The target was the YfcL protein from Marinomonas.

Target sequence: MTLNFSERADQLTDQLRIIEHESHDSDELFYCAYILGLLGLHSSVEGDGSLTFDQYFYNELQATISAENLTEEDRAAINTLWKKVTT

Starting antibody Fv, numbered sequentially along each chain: VH: QVQLQQSGPRLVRPSQTLSLTCAISGDSITSSRKIWSWIRQSPSRGLEWLGRTYYSSKWSNKYAVSVESRITVNPDTSRNQFTLQLNSVTPEDTALYYCARGDGGEGHRFAFEYWGQGTLVTVSS VL: QSALTQPASVSGSPGQSITISCTGTSSSIGIGKFVHWYQQHPDKAPKVLLYEASNRASGVSSRFSGSKSGNTASLTISGLQAEDQADYHCQSFINVRNVVFGGGTKLTVL

Predicted complex (target, then binder):
């Protein structure tokens, strides 16, 4: 069964909220909030069939973290969290 | 009840290190989901976040880019407090300094719920 | 200049409603960003007023309300009272290292 963009974004949001609820790590909570904010921004975008939501959002996530003043450690942690929530 | 009590000198000479302490009561500096920050306030820049520390399996620090080369925030679990060290100060570092606790949990989103009383630090010859 | 723009001052008479704006960009206030409001009386530390643009902190009067639309968050105070005279700050985070506050708004109750 193939989810549309809004359905997949909701699913990922639910997974992130589970991680957030269970976490005792303030950096992980901050990265959860970071990705949750970006998911909210991109969840109403309709795909044209050329990419899955995960591919589309990963590209947007990479563009965002590249443009911000983050350390390599922070970028790696954000990407680790994204991989955790998508697998 | 959570309370943050600040201490430290109010006058610092240029090029010296500004040092302030924030003592915590009613909570633990190692509490889950909490972040412990320093924020300053001046007429020219308003409120300005400087940096934070928190504990998970180890201590983690993040600092504002504008001060990252000069700042250290040090936790002390045995005294349940954290300190600010700001090196090489200039008169532009004159401000009212606050410590504050943020909560990363759902519904709080790192808002600063508890603040110290503030310490006015003047950097002058 | 602050990354979040607030009017420097606003004024109102007791009983009136006033609104304080906080304008940023998509990276600071836009969709998916969390904006908070603080009230600061003279010689006091700020205290949180609203979480996430519109959620009142415990003990905050229902006269305080908030909204967010586009890149602007708004704080509205209805039934203005003398004790509402204070500075009001909006706050957001841009990333893990970039917590930003608005320049602050001085509310005068006439």
């Amino acid at each position: 069964m193939t989810l549309n963009f809004s359905e997949r974004a909701d699913q990922l949001t639910d997974q992130l909220r589970i991680i957030e609820h269970e976490s005792h790590d303030s950096d992980e909570l901050f990265y959860c909030a970071y990705i949750l904010g970006l998911l909210g921004l991109h969840s109403s975008v309709e795909g044209d069939g050329s990419l899955t939501f995960d591919q589309y959002f990963y590209n947007e996530l990479q563009a965002t973290i590249s443009a911000e003043n983050l350390t390599e450690e922070d970028r790696a942690a954000i990407n680790t969290l994204w991989k955790k929530v998508t697998t | 009840q959570v309370q943050l009590q600040q201490s430290g000198p109010r006058l610092v000479r240029p090029s010296q290190t500004l040092s302030l302490t924030c003592a915590i009561s009613g909570d633990s500096i190692t509490s889950s989901r909490k972040i412990w920050s320093w924020i300053r306030q001046s007429p020219s820049r308003g409120l300005e976040w400087l940096g934070r520390t928190y504990y998970s399996s180890k201590w983690s620090n993040k600092y504002a880019v504008s001060v990252e080369s000069r700042i250290t925030v040090n936790p002390d679990t045995s005294r349940n407090q954290f300190t600010l060290q700001l090196n090489s100060v200039t008169p532009e570092d004159t401000a009212l300094y606050y410590c504050a606790r943020g909560d990363g949990g759902e519904g709080h989103r790192f808002a600063f719920e508890y603040w110290g009383q503030g310490t006015l630090v003047t950097v002058s010859s | 200049q602050s990354a979040l723009t607030q009017p420097a001052s606003v004024s109102g008479s007791p009983g009136q409603s006033i609104t304080i704006s906080c304008t940023g960009t998509s990276s600071s206030i836009g969709i998916g960003k969390f904006v908070h409001w603080y009230q600061q009386h003279p010689d006091k530390a700020p205290k949180v007023l609203l979480y996430e643009a519109s959620n009142r902190a415990s003990g905050v009067s229902s006269r305080f309300s908030g909204s967010k639309s586009g890149n602007t968050a708004s704080l509205t105070i209805s039934g203005l009272q003398a004790e509402d005279q204070a500075d009001y700050h909006c706050q957001s985070f841009i990333n893990v290292r970039n917590v930003v506050f608005g320049g602050g708004t001085k509310l005068t109750v006439l």

All structures and changes in binding described here were computed predictions, and none was checked by experiment.

The first variant combined heavy R109Y in CDR-H3 with light I94L in CDR-L3 and ranked about level with the starting design, which remained the parent. The arginine had formed a salt bridge with target E20 but sat near the positive target R17. Tyrosine hydrogen-bonded to target E20 and packed against target L29 and A33, perhaps an even trade. Light position 94 only grazed the target either way.

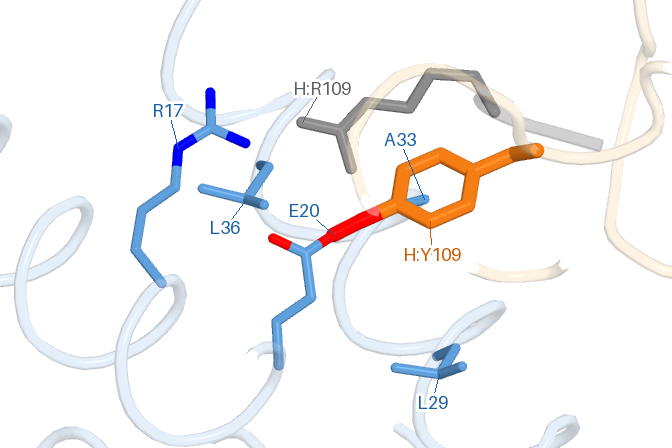
Heavy R109Y is shown with the old side chain gray, the new one orange, and target R17, E20, L29, A33 and L36 blue. Here and below, any dashes link polar atoms that lie close in one sampled model; only those that persist from model to model count as bonds in the text.

Heavy F110Y, in CDR-H3, left predicted affinity essentially unchanged and was not kept. Both rings lay against target F30. The added hydroxyl came with hydrogen bonds to the backbone of target S26 and F30, but packing on target L29 was lost, possibly cancelling the benefit.

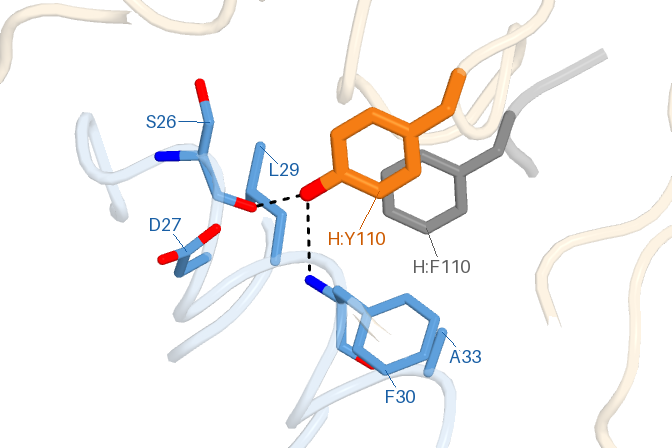
Heavy F110Y is shown beside target S26, L29 and F30.

With heavy Y54W in CDR-H2, predicted affinity increased, and this variant became the parent. Tryptophan kept the hydrogen bond to target D25 and the packing on target S26 and D27, while giving up hydrogen bonds to D27. The gain may have come from adjustments elsewhere, including a new salt bridge between light K33 and target E68.

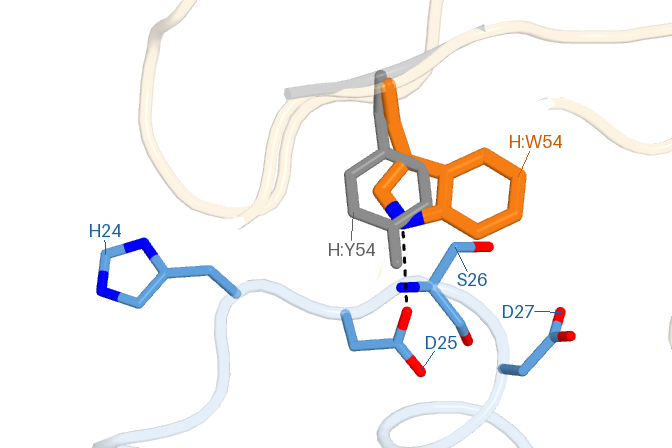
Heavy Y54W is shown near target D25, S26 and D27, with the old binder laid onto the new pose.

Heavy G104F, in CDR-H3, was predicted to bind worse. Glycine had scarcely reached target L29, whereas phenylalanine covered target H24, D25, S26 and L29. Heavy R33 lost its own contact with target L29, so the ring may have crowded a useful neighbour.

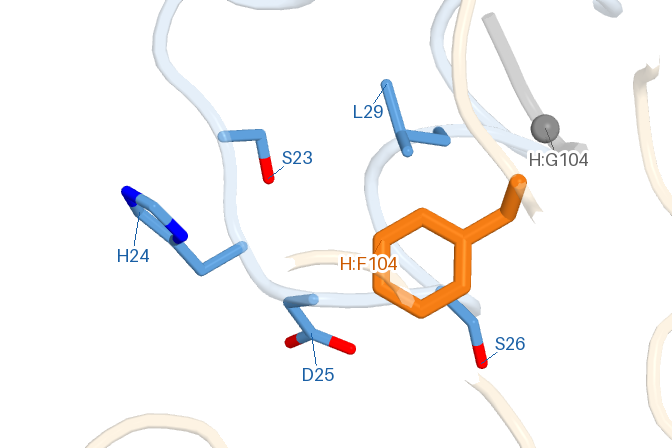
Heavy G104F is shown with target H24, D25, S26 and L29.

The CDR-H1 swap heavy R33I ranked worse than the parent. Isoleucine preserved packing on target L29 and added target H24, but could not replace arginine's hydrogen bond to the backbone of target H21. Hydrophobic contact alone seemed insufficient here.

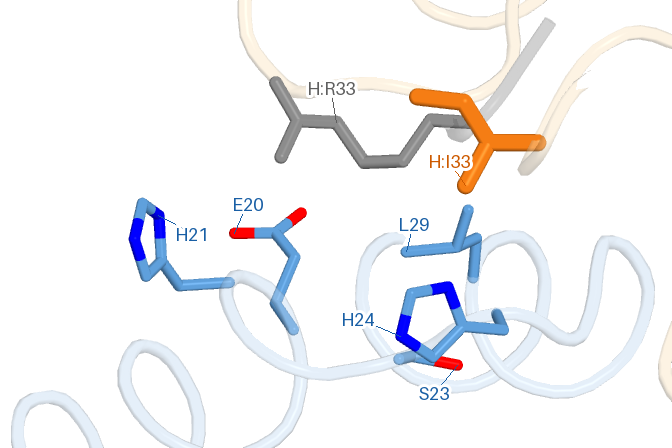
Heavy R33I is shown near target H21, H24 and L29.

Pairing heavy I35A in CDR-H1 with heavy S60K in CDR-H2 gave an expected stronger binder and a new parent. Isoleucine had only brushed target S26, while the smaller alanine settled against target F30. Lysine formed a salt bridge with target D27, where serine had lacked any stable contact. The pose shifted, and the backbones of heavy R33 and K34 gained hydrogen bonds to target S26. Reduced bulk and a complementary charge may both have helped.

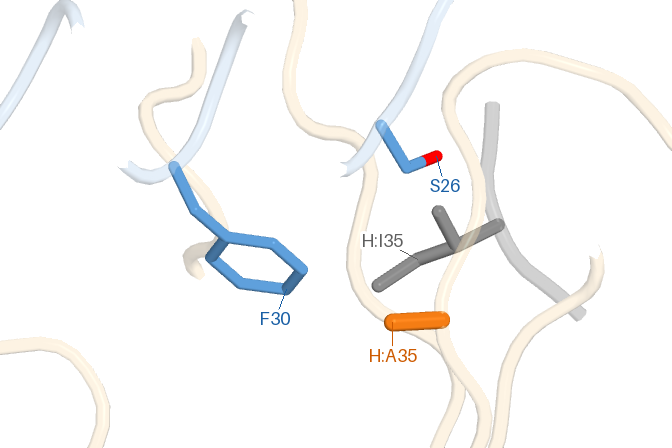
Heavy I35A is shown with target S26 and F30.

Light V96W and R97Y, both in CDR-L3, together decreased predicted affinity. Tryptophan retained target F30 but exchanged valine's contacts with target Y31 and D74 for Y34. Tyrosine retained target L70 but lost arginine's packing on target T71 and its hydrogen bond to the target N69 backbone. Light F93 also lost packing, suggesting that the added rings fitted poorly as a pair.

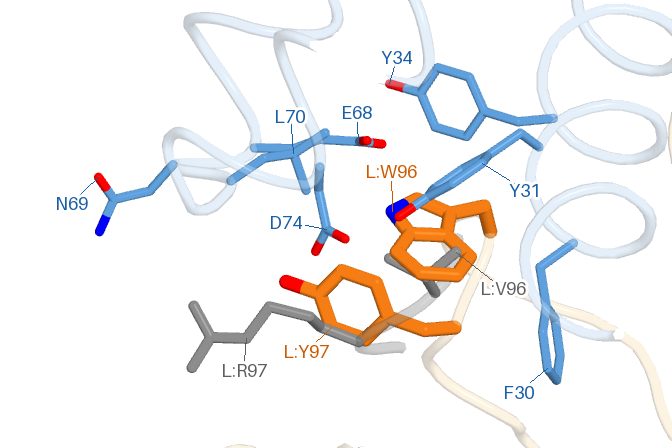
Light V96W and R97Y are shown among target F30, Y31, Y34, N69, L70 and D74.

A variant carrying heavy R52E in CDR-H2 and heavy E106D in CDR-H3 was predicted to bind worse. Glutamate hardly reached target F30, against which arginine had rested. Aspartate kept a hydrogen bond to target H21 and avoided the like charge of target E20, but no longer packed on H21. The shorter side chains may have sacrificed too much contact.

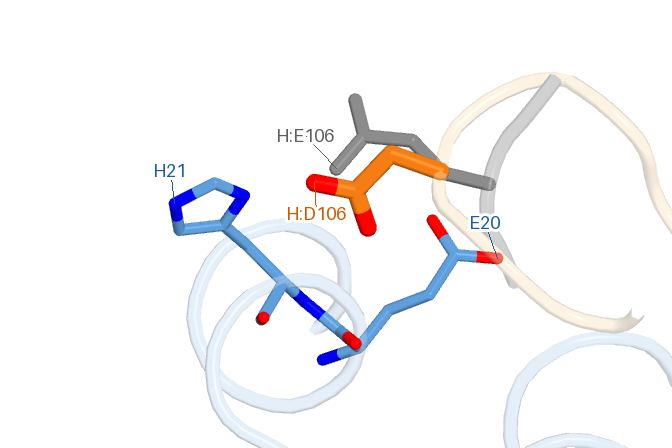
Heavy E106D is shown beside target E20 and H21.

Predicted affinity decreased with heavy K60N in CDR-H2. The short, neutral asparagine lost both the packing and the salt bridge with target D27, and the CDR-H1 backbone bonds to target S26 disappeared. This single swap suggested that lysine helped hold the shifted pose.

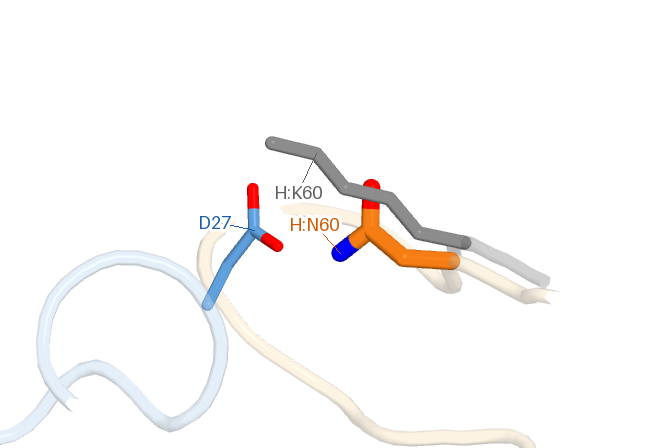
Heavy K60N is shown with target D27.

Heavy A35L in CDR-H1, together with light S26V in CDR-L1, ranked worse. Leucine met target S26 instead of F30, and the pose moved, breaking the CDR-H1 backbone bonds. The light swap removed only a glancing contact with target L41, so bulk at heavy position 35 was the likelier, though unproven, cause.

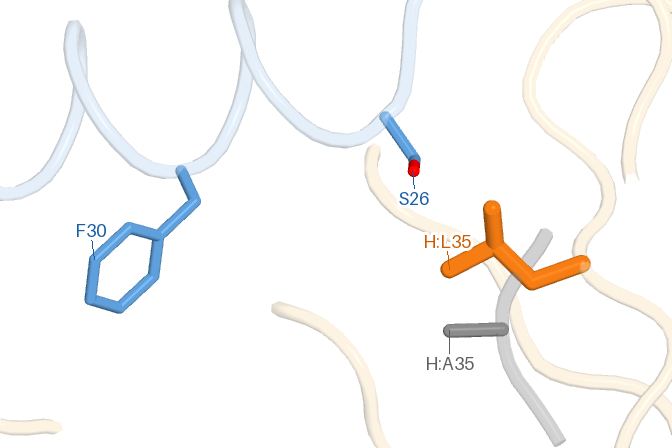
Heavy A35L is shown near target S26 and F30.

Heavy K60H, in CDR-H2, was expected to be a weaker binder. Histidine made no lasting target contact, and the salt bridge to target D27 and the backbone bonds to target S26 were again lost. Like asparagine, it probably lacked the necessary reach and dependable positive charge.

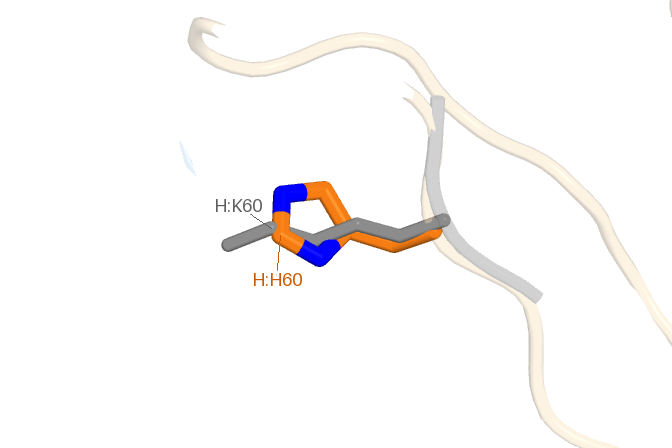
Heavy K60H is shown with the old binder laid onto the new pose and no target residue close enough to draw.

The adjacent CDR-H1 swaps heavy S32T and R33Y ranked far worse. Threonine lost serine's contact with target H24. Tyrosine still packed on target H24 and L29 and bonded to the target S23 backbone, but the loop's backbone bonds to target S26 vanished. Either swap could have unseated the loop.

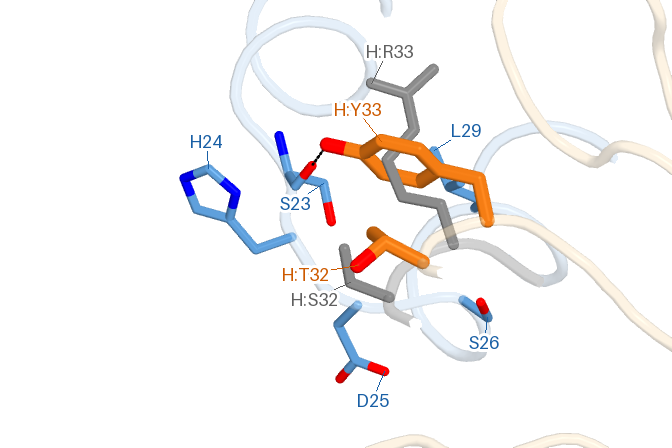
Heavy S32T and R33Y are shown with target S23, H24, S26 and L29.

Light I31V, in CDR-L1, was predicted to bind about as well as the parent and was not carried forward. Both side chains rested on target G40, so isoleucine's extra carbon appeared dispensable.

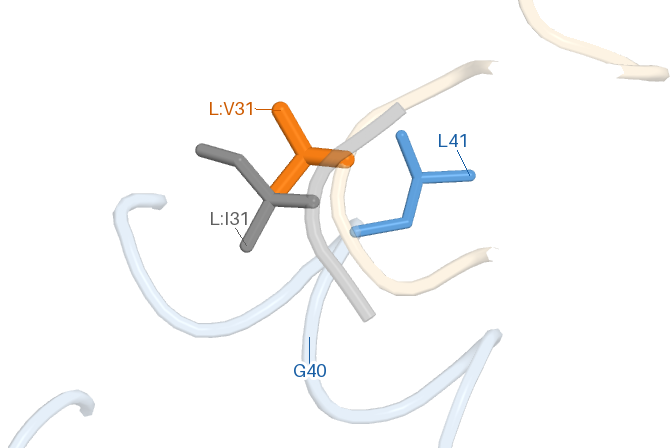
Light I31V is shown beside target G40 and L41.

Heavy S32E in CDR-H1, combined with heavy W54Y in CDR-H2, greatly increased predicted affinity and became the parent. Glutamate kept serine's packing on target H24 and added a hydrogen bond to it. Tyrosine, like tryptophan, lay against target S26, D27 and F30, but also hydrogen-bonded to D27. Heavy E106 no longer sat close to the like-charged target E20. Tryptophan had ranked better earlier, so either the preference had changed with the pose or glutamate outweighed a cost of restoring tyrosine.

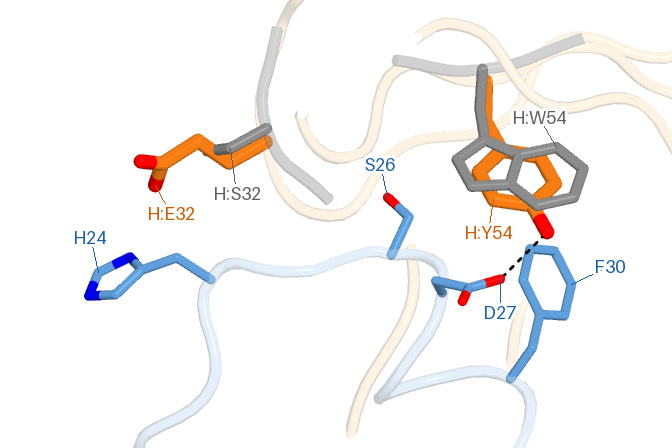
Heavy S32E and W54Y are shown with target H24, S26, D27 and F30.

With heavy R33Y in CDR-H1 and heavy F110L in CDR-H3, the design was predicted to bind far worse. Tyrosine reproduced arginine's contacts, whereas leucine held only target F30, losing phenylalanine's reach to target S26 and L29. That pointed toward the missing ring, although heavy R33Y had now appeared in two large decreases and could have contributed.

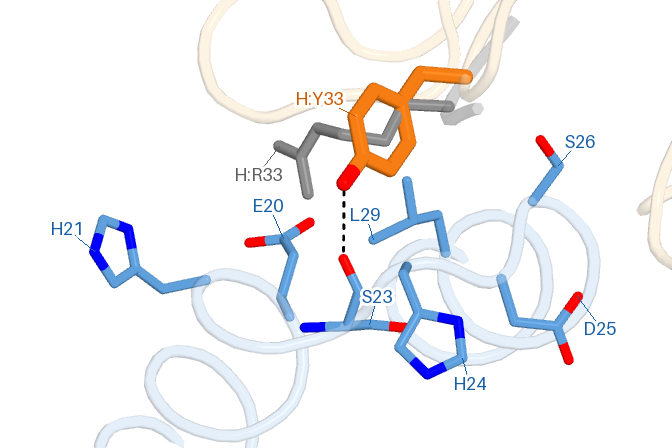
Heavy R33Y is shown near target S23, H24, S26 and L29.

Heavy R52S in CDR-H2 plus heavy G105D in CDR-H3 sharply decreased predicted affinity. Serine lost arginine's packing on target F30, and aspartate lost glycine's faint contacts with target E20 and L29. The pose shifted, taking heavy A35 and Y54 off target F30 too. Lost packing, or an acid introduced near target E20, could have been responsible.

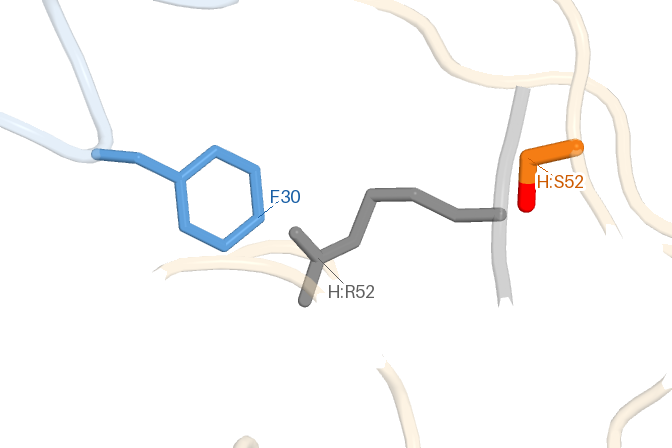
Heavy R52S is shown with target F30.

Light N95R, in CDR-L3, was expected to be a much weaker binder. Asparagine had nestled among target Y34, E68 and L70, hydrogen-bonding to E68. Arginine bonded to the backbone of target E68 and N69 and packed only on L70, forming no salt bridge despite the nearby acid. The pose moved and CDR-H1 lost its backbone bonds to target S26, suggesting that a local misfit spread across the interface.

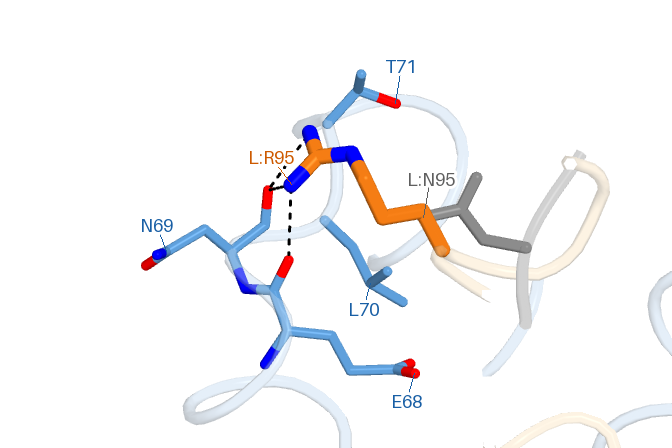
Light N95R is shown near target E68, N69, L70 and T71, with the old binder laid onto the new pose.

The best design overall carried heavy S32E, I35A and S60K, with heavy Y54 restored and the light chain unchanged. It ranked far better than the start, and its interface was predicted with confidence.

Final sequence: VH: QVQLQQSGPRLVRPSQTLSLTCAISGDSITSERKAWSWIRQSPSRGLEWLGRTYYSSKWKNKYAVSVESRITVNPDTSRNQFTLQLNSVTPEDTALYYCARGDGGEGHRFAFEYWGQGTLVTVSS VL: QSALTQPASVSGSPGQSITISCTGTSSSIGIGKFVHWYQQHPDKAPKVLLYEASNRASGVSSRFSGSKSGNTASLTISGLQAEDQADYHCQSFINVRNVVFGGGTKLTVL

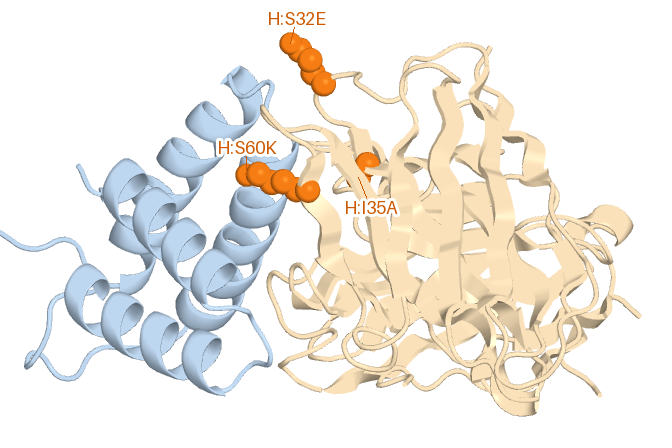
The final complex is shown with the target pale blue, the binder pale orange, and side chains that differ from the start as orange spheres.

Taken together, the predictions favored a binder that offered polar partners to target H24 through D27 and close packing around target L29 and F30. On the polar side, that meant a long, positive heavy K60 for target D27, a hydrogen-bonding heavy E32 for target H24, and an aromatic residue at heavy position 54. Heavy R33 supplied both packing and hydrogen bonding, while the CDR-H1 backbone held target S26. Around target F30, the favored set was a small heavy A35, a long heavy R52, an aromatic heavy F110 and a compact light V96. Light N95 and R97 added hydrogen bonds to the target loop at E68 and N69. Several of these preferences rested only on paired swaps.

The predictions disfavored shorter, neutral replacements for heavy K60, a purely hydrophobic side chain at heavy position 33, and bulky residues in place of heavy G104 or light N95, and probably heavy A35 or light V96. New contacts generally did not improve the ranking when they came at the expense of the CDR-H1 backbone bonds to target S26 or the packing around target F30.